# Fitting a nanobody to a Digenea UPF0506 domain

The surface this nanobody covers is made mostly of loops, with a short stretch of strand alongside, and it mixes aromatic, aliphatic and charged side chains. It belongs to a UPF0506 domain-containing protein from Digenea, and the sequence used may be just one domain of it.

Target: MQFTQTTSIFTALLMLLVVSNTERCGQLGEKCSRFYKDQLPCCWPNKCQQVDEYTGKCVTCIKTDEFCVDSSECCSKSCHLYLCT

Starting nanobody: QVQLVESGGGSVQAGGSLRLSCAASGNTSSIGVMGWFRQAPGKEREGVAALITKGDRTYYADSVKGRFTVSLDNAKNTVYLQMNSLKPEDTALYYCAALAFIYNVATGKWDKYDYWGQGTQVTVSA

The predicted pose of the binder on its target:
């Protein structure tokens, strides 16, 4: 019955890999989206900067003329009319 | 071009409710965000609520959280603002706004454009 113990260890290692992948957040510069179905969130405290209709990137703060909803997420600390000033 | 038309404003007593509507027309497929801003007399225009039109995310100003709800009817290209438990300080001219993304072949980038309605007055009496 050594057979089943060896298989169990291998299966346990695969489960650990699966769990690690499902808990991953987006690192700085990685792809994200605020518009389309939720992808992995950016790792706190990084923000998702939506660059166009389809694409966003994880950033430390959102640049001028990029989409925002709250002033605190902008590098300028100012969000007006859905765009960082 | 996108055109936005608000409706549903009016007068109500404190504690009452109103529902604002904003119908979008024109190139509505380019719209990524729709939402509401308001301007009270002597104050600057402020954001109230926003909805991502191609997702399920919504955003609210702290002063309206728990009282206001923004929603979208995609079939009608219409965003709604349900305003409950209204207070006199909610008195303002309410504007619908939209942010559109349009691909620019010359630069290879997406340009961003904001569109505004004419506004609808909400008055809350004590």
């Amino acid at each position: 019955m050594q057979f089943t113990q060896t298989t169990s260890i291998f299966t346990a290692l695969l489960m650990l890999l699966v769990v690690s992948n499902t808990e991953r957040c987006g690192q700085l510069g990685e792809k994200c989206s605020r518009f389309y179905k939720d992808q992995l969130p950016c790792c706190w405290p990084n923000k998702c900067q939506q660059v166009d209709e389809y694409t966003g990137k994880c950033v430390t703060c959102i640049k001028t003329d990029e989409f925002c909803v709250d002033s605190s997420e902008c590098c300028s600390k100012s969000c007006h009319l859905y765009l960082c000033t | 071009q996108v055109q936005l038309v608000e409706s549903g404003g009016g007068s109500v007593q404190a504690g009452g409710s109103l529902r604002l509507s904003c119908a979008a027309s024109g190139n509505t497929s380019s719209i990524g965000v729709m939402g509401w801003f308001r301007q009270a007399p002597g104050k600057e225009r402020e954001g109230v609520a926003a909805l991502i039109t191609k997702g399920d995310r919504t955003y609210y100003a702290d002063s309206v959280k728990g009282r206001f709800t923004v929603s979208l009817d995609n079939a009608k290209n219409t965003v709604y603002l349900q305003m409950n438990s209204l207070k006199p300080e909610d008195t303002a001219l309410y504007y619908c706004a939209a942010l559109a993304f349009i691909y620019n072949v010359a630069t290879g980038k997406w340009d961003k454009y904001d569109y505004w309605g004419q506004g609808t007055q909400v008055t809350v009496s004590a």

Every structure and binding outcome here comes from computation, not experiment. Residues are numbered sequentially along each chain, not by an antibody scheme. Each mutant is built on the best design so far, the incumbent, and compared with it. Substitutions are always in the nanobody, which starts without a reliably modelled position on the target.

Mutant 1. F101Y+K112W ranks worse than the starting design. Both substitutions are in CDR3, one adding a hydroxyl and the other trading a positive charge for a large ring. The model places neither design with confidence, so contacts cannot explain the result.

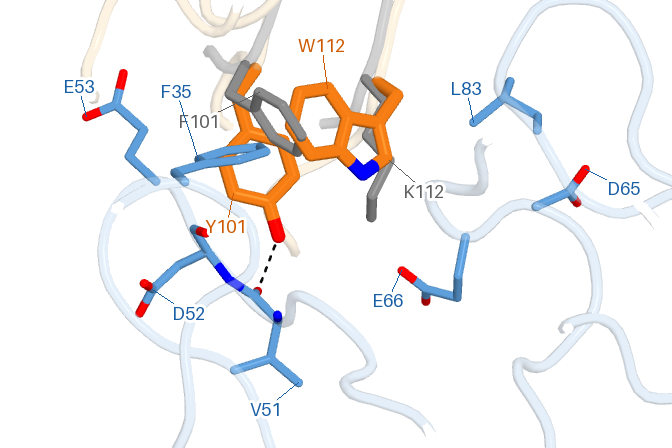
F101Y+K112W near target F35, D52, E66 and L83, with old side chains in gray, new ones in orange and target residues in blue. The close-ups each come from a single predicted structure, whose polar contacts are dashed; only those that persist from model to model count as bonds in the text.

Mutant 2. V33R+L99I scores below the incumbent. It puts a long, charged side chain into CDR1 and a beta-branched one into CDR3. The binding mode remains uncertain.

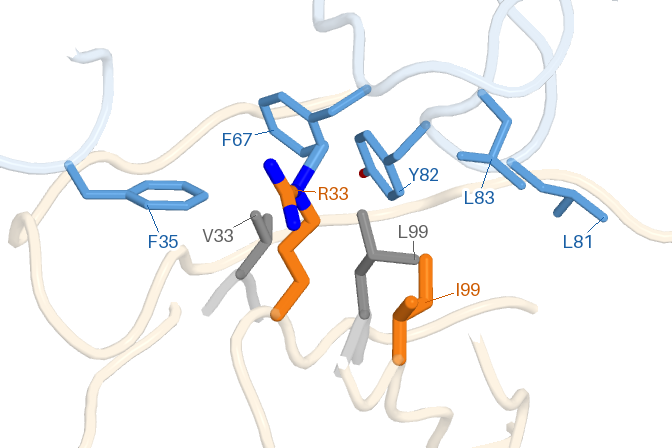
V33R+L99I with target F35, F67, Y82 and L83.

Mutant 3. K54V+G55L is predicted to be harmful. This CDR2 pair becomes more hydrophobic and loses a flexible glycine, but there is still no trustworthy interface to interpret.

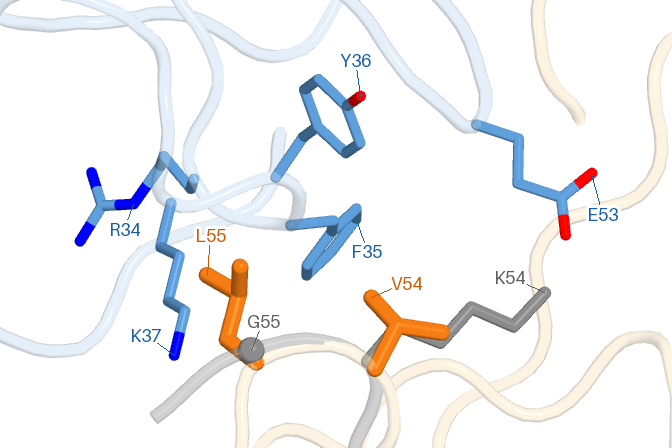
K54V+G55L beside target F35, Y36, K37 and E53.

Mutant 4. F101Y+K112P also ranks worse. Proline restricts the CDR3 backbone, and the placement stays unresolved. Both mutants with F101Y also replace the nanobody's K112, so neither shows what the tyrosine does alone.

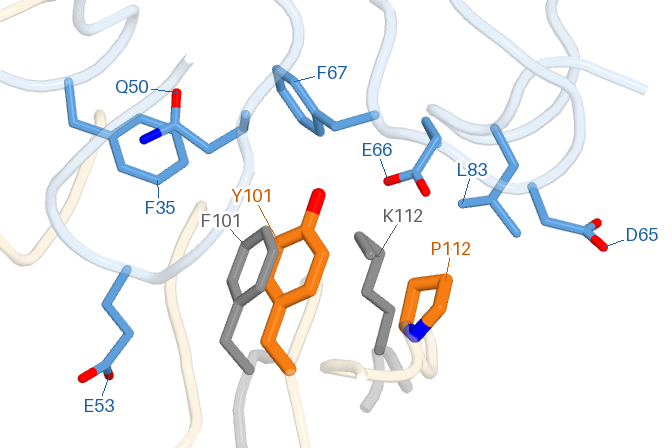
F101Y+K112P with target F35, Q50, E66 and L83.

Mutant 5. I52A+Y59W ranks far better and becomes the incumbent. A well-defined complex now appears. In CDR2, A52 rests against target F35, while W59 spreads across target F35, F67 and V69. A broad indole suits this hydrophobic patch, and the small alanine may make room for it, although the credit belongs to the pair.

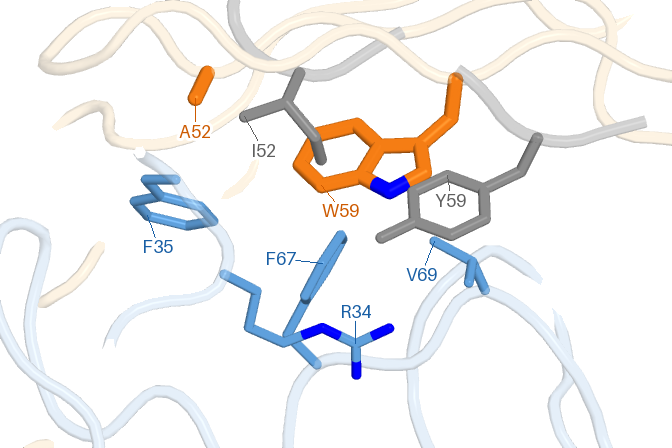
I52A+Y59W with target R34, F35, F67 and V69.

Mutant 6. F101Y+D114P is predicted to stabilize the complex and is carried forward. In CDR3, D114 only grazed target L83, whereas P114 sits against it, plausibly a better partner for leucine than a carboxylate. Y101 keeps the phenylalanine's contacts with target F35, D52 and E53 but leaves Q50 and V51. Elsewhere, the nanobody's G35 backbone gains a hydrogen bond to target Y82, its L99 meets the same ring, and its K54 forms a salt bridge with target E53. The two substitutions' contributions cannot be separated.

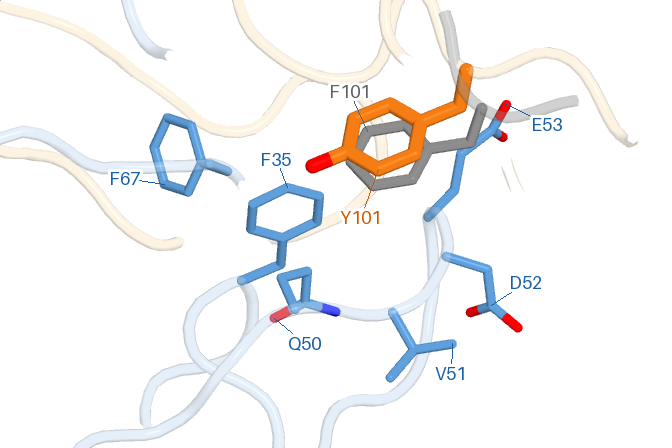
F101Y with target F35, Q50, V51, D52 and E53.

Mutant 7. G32L scores above the incumbent and replaces it. The CDR1 glycine hardly reached target F35, while leucine lies against both F35 and E53, probably filling empty space. The nanobody's Y101 moves off those residues, contacts target V51 and hydrogen-bonds to the backbone of target Q50. Framework R45 picks up target L81. The salt bridge from K54 to target E53 disappears, so the design can improve without it.

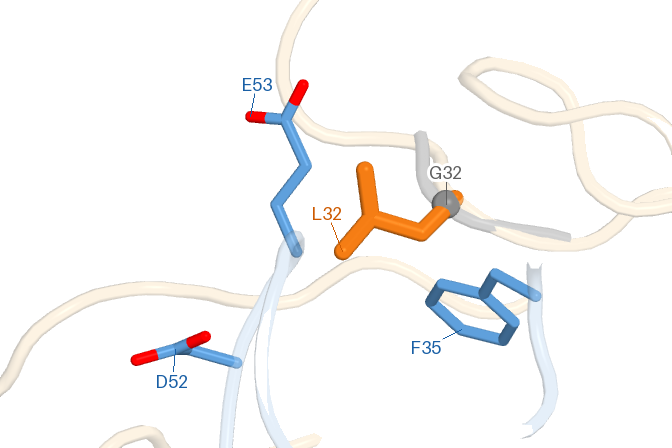
G32L beside target F35, D52 and E53.

Mutant 8. K54N is predicted to destabilize the complex. In CDR2, K54 lay along target E53 and hydrogen-bonded through its backbone to target Y36. Asparagine bonds to the backbone of target F35 instead, and the nanobody's D56 and R57 lose their own main-chain bonds to that residue. The new bond seems a poor exchange for the original fit between the loops.

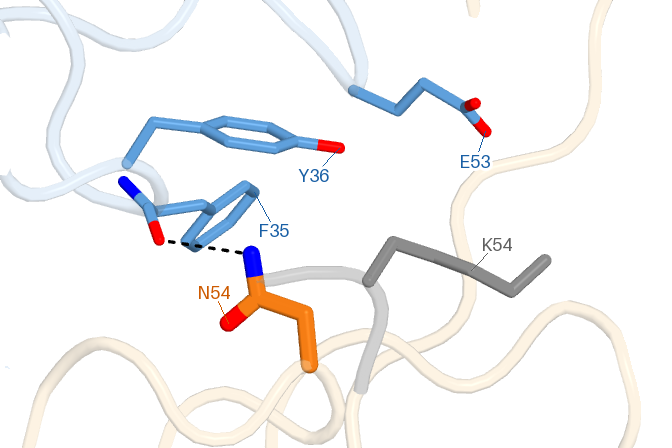
K54N with target F35, Y36 and E53.

Mutant 9. R57Q+L99K ranks far worse. The model can no longer place the nanobody reliably. In the incumbent, R57 of CDR2 leans on target R34 and F35, and L99 of CDR3 nestles among target F67, Y82 and L83. Burying a lysine in that hydrophobic cluster is probably costly, though losing the arginine may matter too.

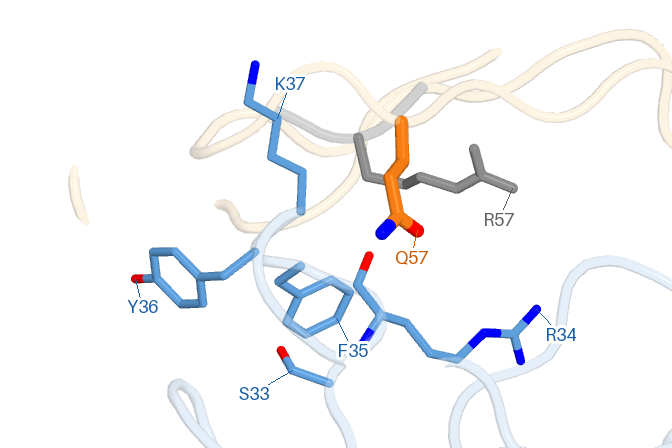
R57Q with target R34, F35, Y36 and K37.

Mutant 10. K112V scores below the incumbent. The lysine makes a salt bridge with target E66 while also resting on target L83. Valine keeps only the L83 contact, which suggests that the charge is useful. The hydrogen bonds from the nanobody's Y101 to target Q50 and from its G35 to target Y82 also go.

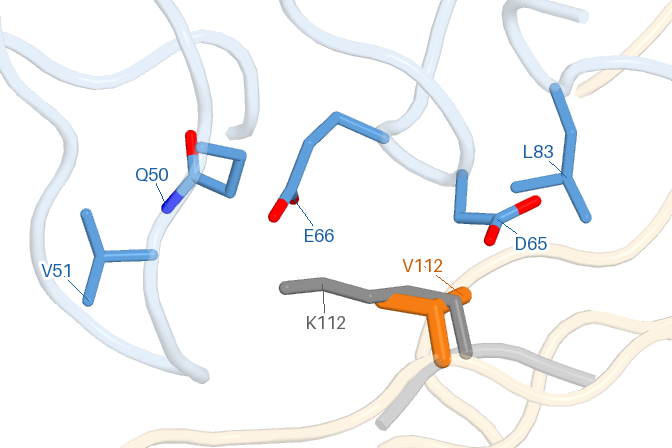
K112V near target D65, E66 and L83.

Mutant 11. A50M+D56V is predicted to be harmful. In CDR2, methionine extends the alanine's contact with target Y82 to F67 and V69, but the nanobody's W59 loses target F35. V56 still touches target K37, yet lacks the aspartate residue's hydrogen bonds to the backbones of target F35 and K37. Crowding, lost bonds or both could be responsible.

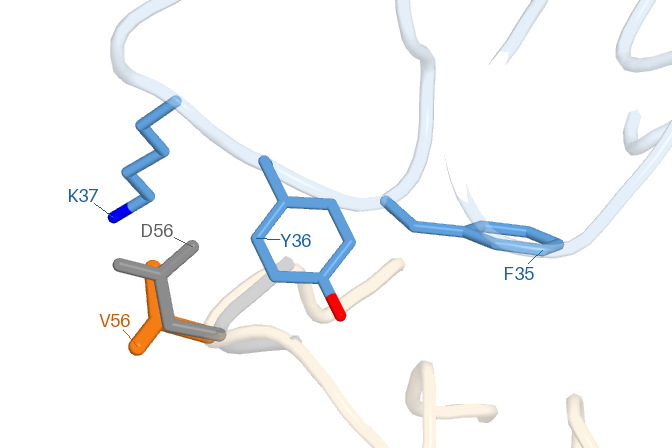
D56V beside target F35, Y36 and K37.

Mutant 12. K112G is predicted to destabilize the complex substantially. The salt bridge to target E66 is gone, glycine scarcely reaches target L83, and the nanobody's Y101 loses target Q50 and V51. The larger drop than with valine suggests that lysine's hydrocarbon stem matters as well as its charge, though glycine may also loosen the loop.

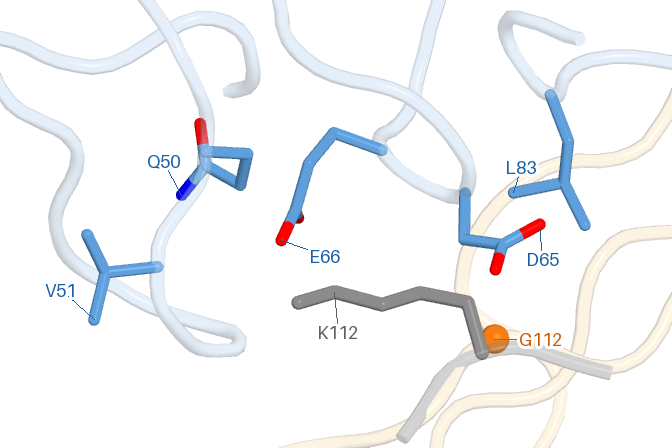
K112G near target D65, E66 and L83.

Mutant 13. V33A+W59Y ranks worse. In CDR1, V33 touches target F35, F67 and Y82, of which alanine keeps only F67. Y59 turns toward target R34 and hydrogen-bonds to it, retaining V69 but giving up F35 and F67. Both substitutions thin the cover over the target's rings, and the new polar contacts apparently do not compensate.

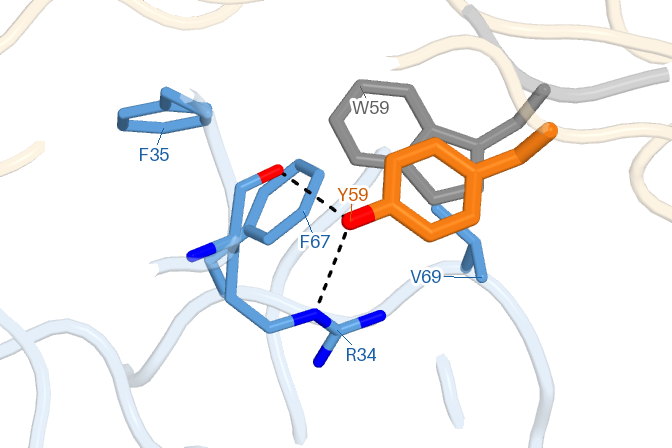
W59Y with target R34, F35, F67 and V69.

Mutant 14. A52I+N104G scores far below the incumbent. Isoleucine reaches beyond target F35 to F67 and Y82, but the whole nanobody shifts. Its V33 loses target F35, and its G35 and F37 lose their hold on target Y82. Position 104 in CDR3 makes no lasting contact in either form, so bulk at 52 is the likelier cause, though glycine could alter CDR3 indirectly.

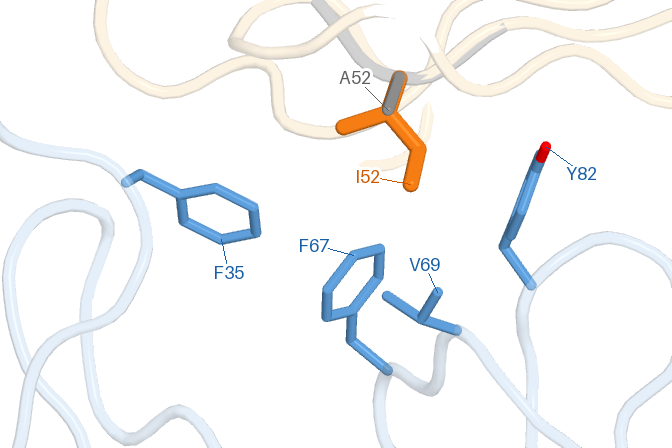
A52I with target F35, F67, V69 and Y82, the old nanobody laid onto the new pose.

Mutant 15. A97L+L99K is predicted to be very harmful. At the base of CDR3, A97 sits snugly against target Y82, whereas leucine only brushes Y82 and L81. K99 keeps target Y82 and L83 but loses F67. The nanobody's V33, G35 and F37 all lose contact with target Y82, as if the niche around that ring had been disrupted. Both mutants carrying L99K fare badly, but neither isolates it.

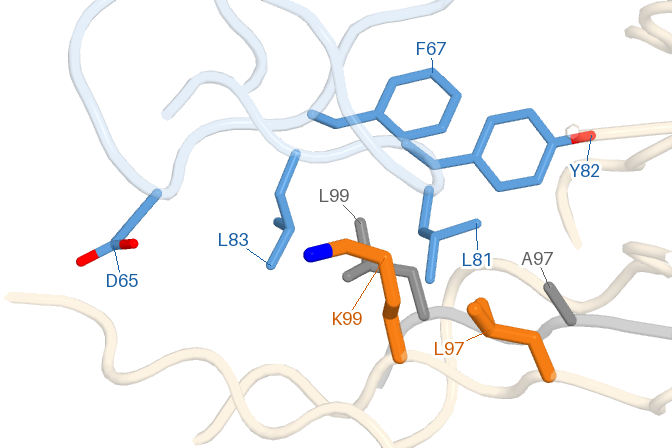
A97L+L99K with target F67, L81, Y82 and L83.

Mutant 16. Y101L ranks far worse. Leucine keeps the contact with target D52 but loses V51 and cannot make the hydrogen bond to the backbone of target Q50. This single substitution suggests that tyrosine's reach, flat ring and hydroxyl together suit the target's strand.

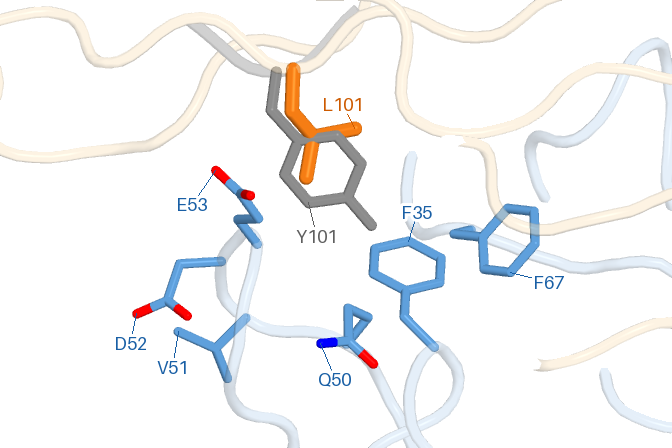
Y101L with target Q50, V51, D52 and E53.

Mutant 17. A97V is predicted to be harmless, scoring about level with the incumbent, which stays. Valine keeps target Y82 and adds L81. There seems to be room for slightly more bulk here, but the extra contact brings no clear benefit.

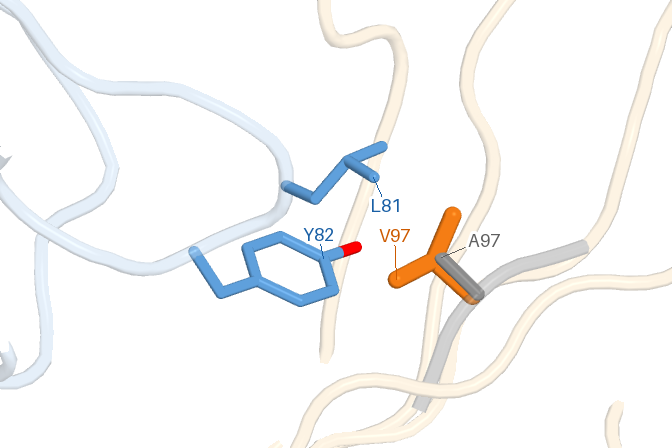
A97V beside target L81 and Y82.

Mutant 18. W59Y+P114D, which restores two starting residues, scores far below the incumbent. Y59 again hydrogen-bonds to target R34, and this time keeps F67 and V69 while losing F35. D114 leaves target L83 and only skims L81. The nanobody's Y101 also loses its bond to target Q50. Hydrophobic cover shrinks at both substituted sites, and either may contribute.

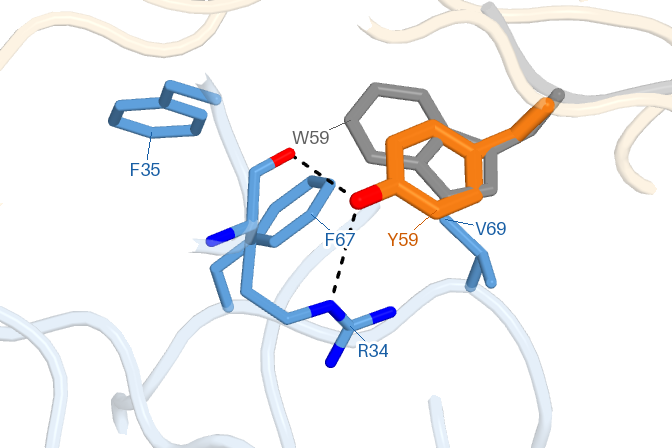
W59Y with target R34, F35, F67 and V69.

Mutant 19. G35I+A98F is predicted to destabilize the complex severely. In CDR1, isoleucine presses against target Y82 in place of glycine's backbone hydrogen bond. In CDR3, F98 makes no persistent target contact, where alanine had lightly touched Y82. The nanobody's V33 loses that ring too, and its K54 loses target Y36 hydrogen bonding and E53 contact. Added bulk probably disturbs a close fit, but either substitution could be the cause.

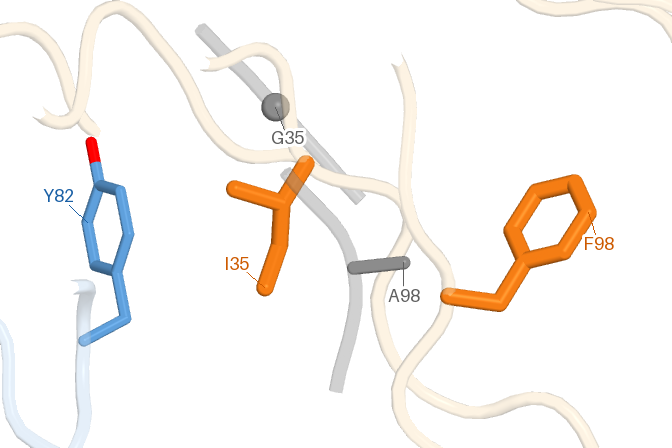
G35I+A98F around target Y82.

The best design is mutant 7, which carries G32L+I52A+Y59W+F101Y+D114P. It ranks far better than the start and has a confidently modelled interface.

Final nanobody: QVQLVESGGGSVQAGGSLRLSCAASGNTSSILVMGWFRQAPGKEREGVAALATKGDRTWYADSVKGRFTVSLDNAKNTVYLQMNSLKPEDTALYYCAALAYIYNVATGKWDKYPYWGQGTQVTVSA

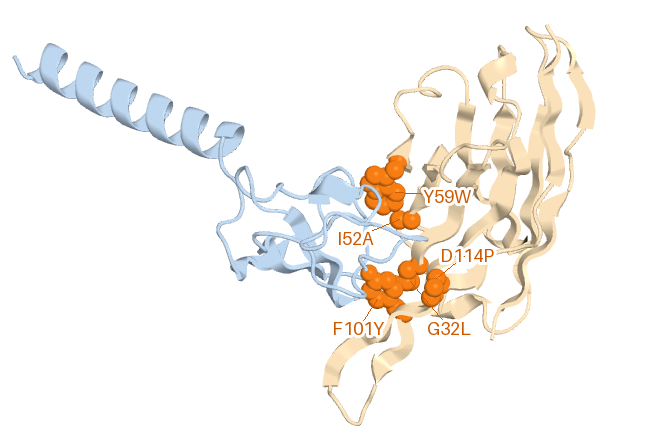
The final complex, with the target in pale blue, the nanobody in pale orange and side chains that differ from the start as orange spheres.

The predictions favor close hydrophobic cover over target F35, F67, V69 and Y82. On the nanobody, that means leucine at 32, valine at 33, tryptophan at 59 and leucine at 99, with small residues between them: glycine at 35, alanine at 50 and 52, and alanine or valine at 97. Nanobody P114 covers target L83, while framework F37, R45 and W116 meet target L81. Many of these preferences rest on paired substitutions and are correspondingly tentative.

Around that core, single substitutions support tyrosine at nanobody position 101 for the target's Q50–D52 strand, lysine at 112 for target E66 and L83, and lysine at 54, where CDR2 runs along target F35–K37 together with nanobody D56 and R57. The predictions argue against placing charge in the hydrophobic cluster, adding much bulk beside target Y82, shortening the side chains at 101 and 112, or giving up ring contacts to gain hydrogen bonds at the edge.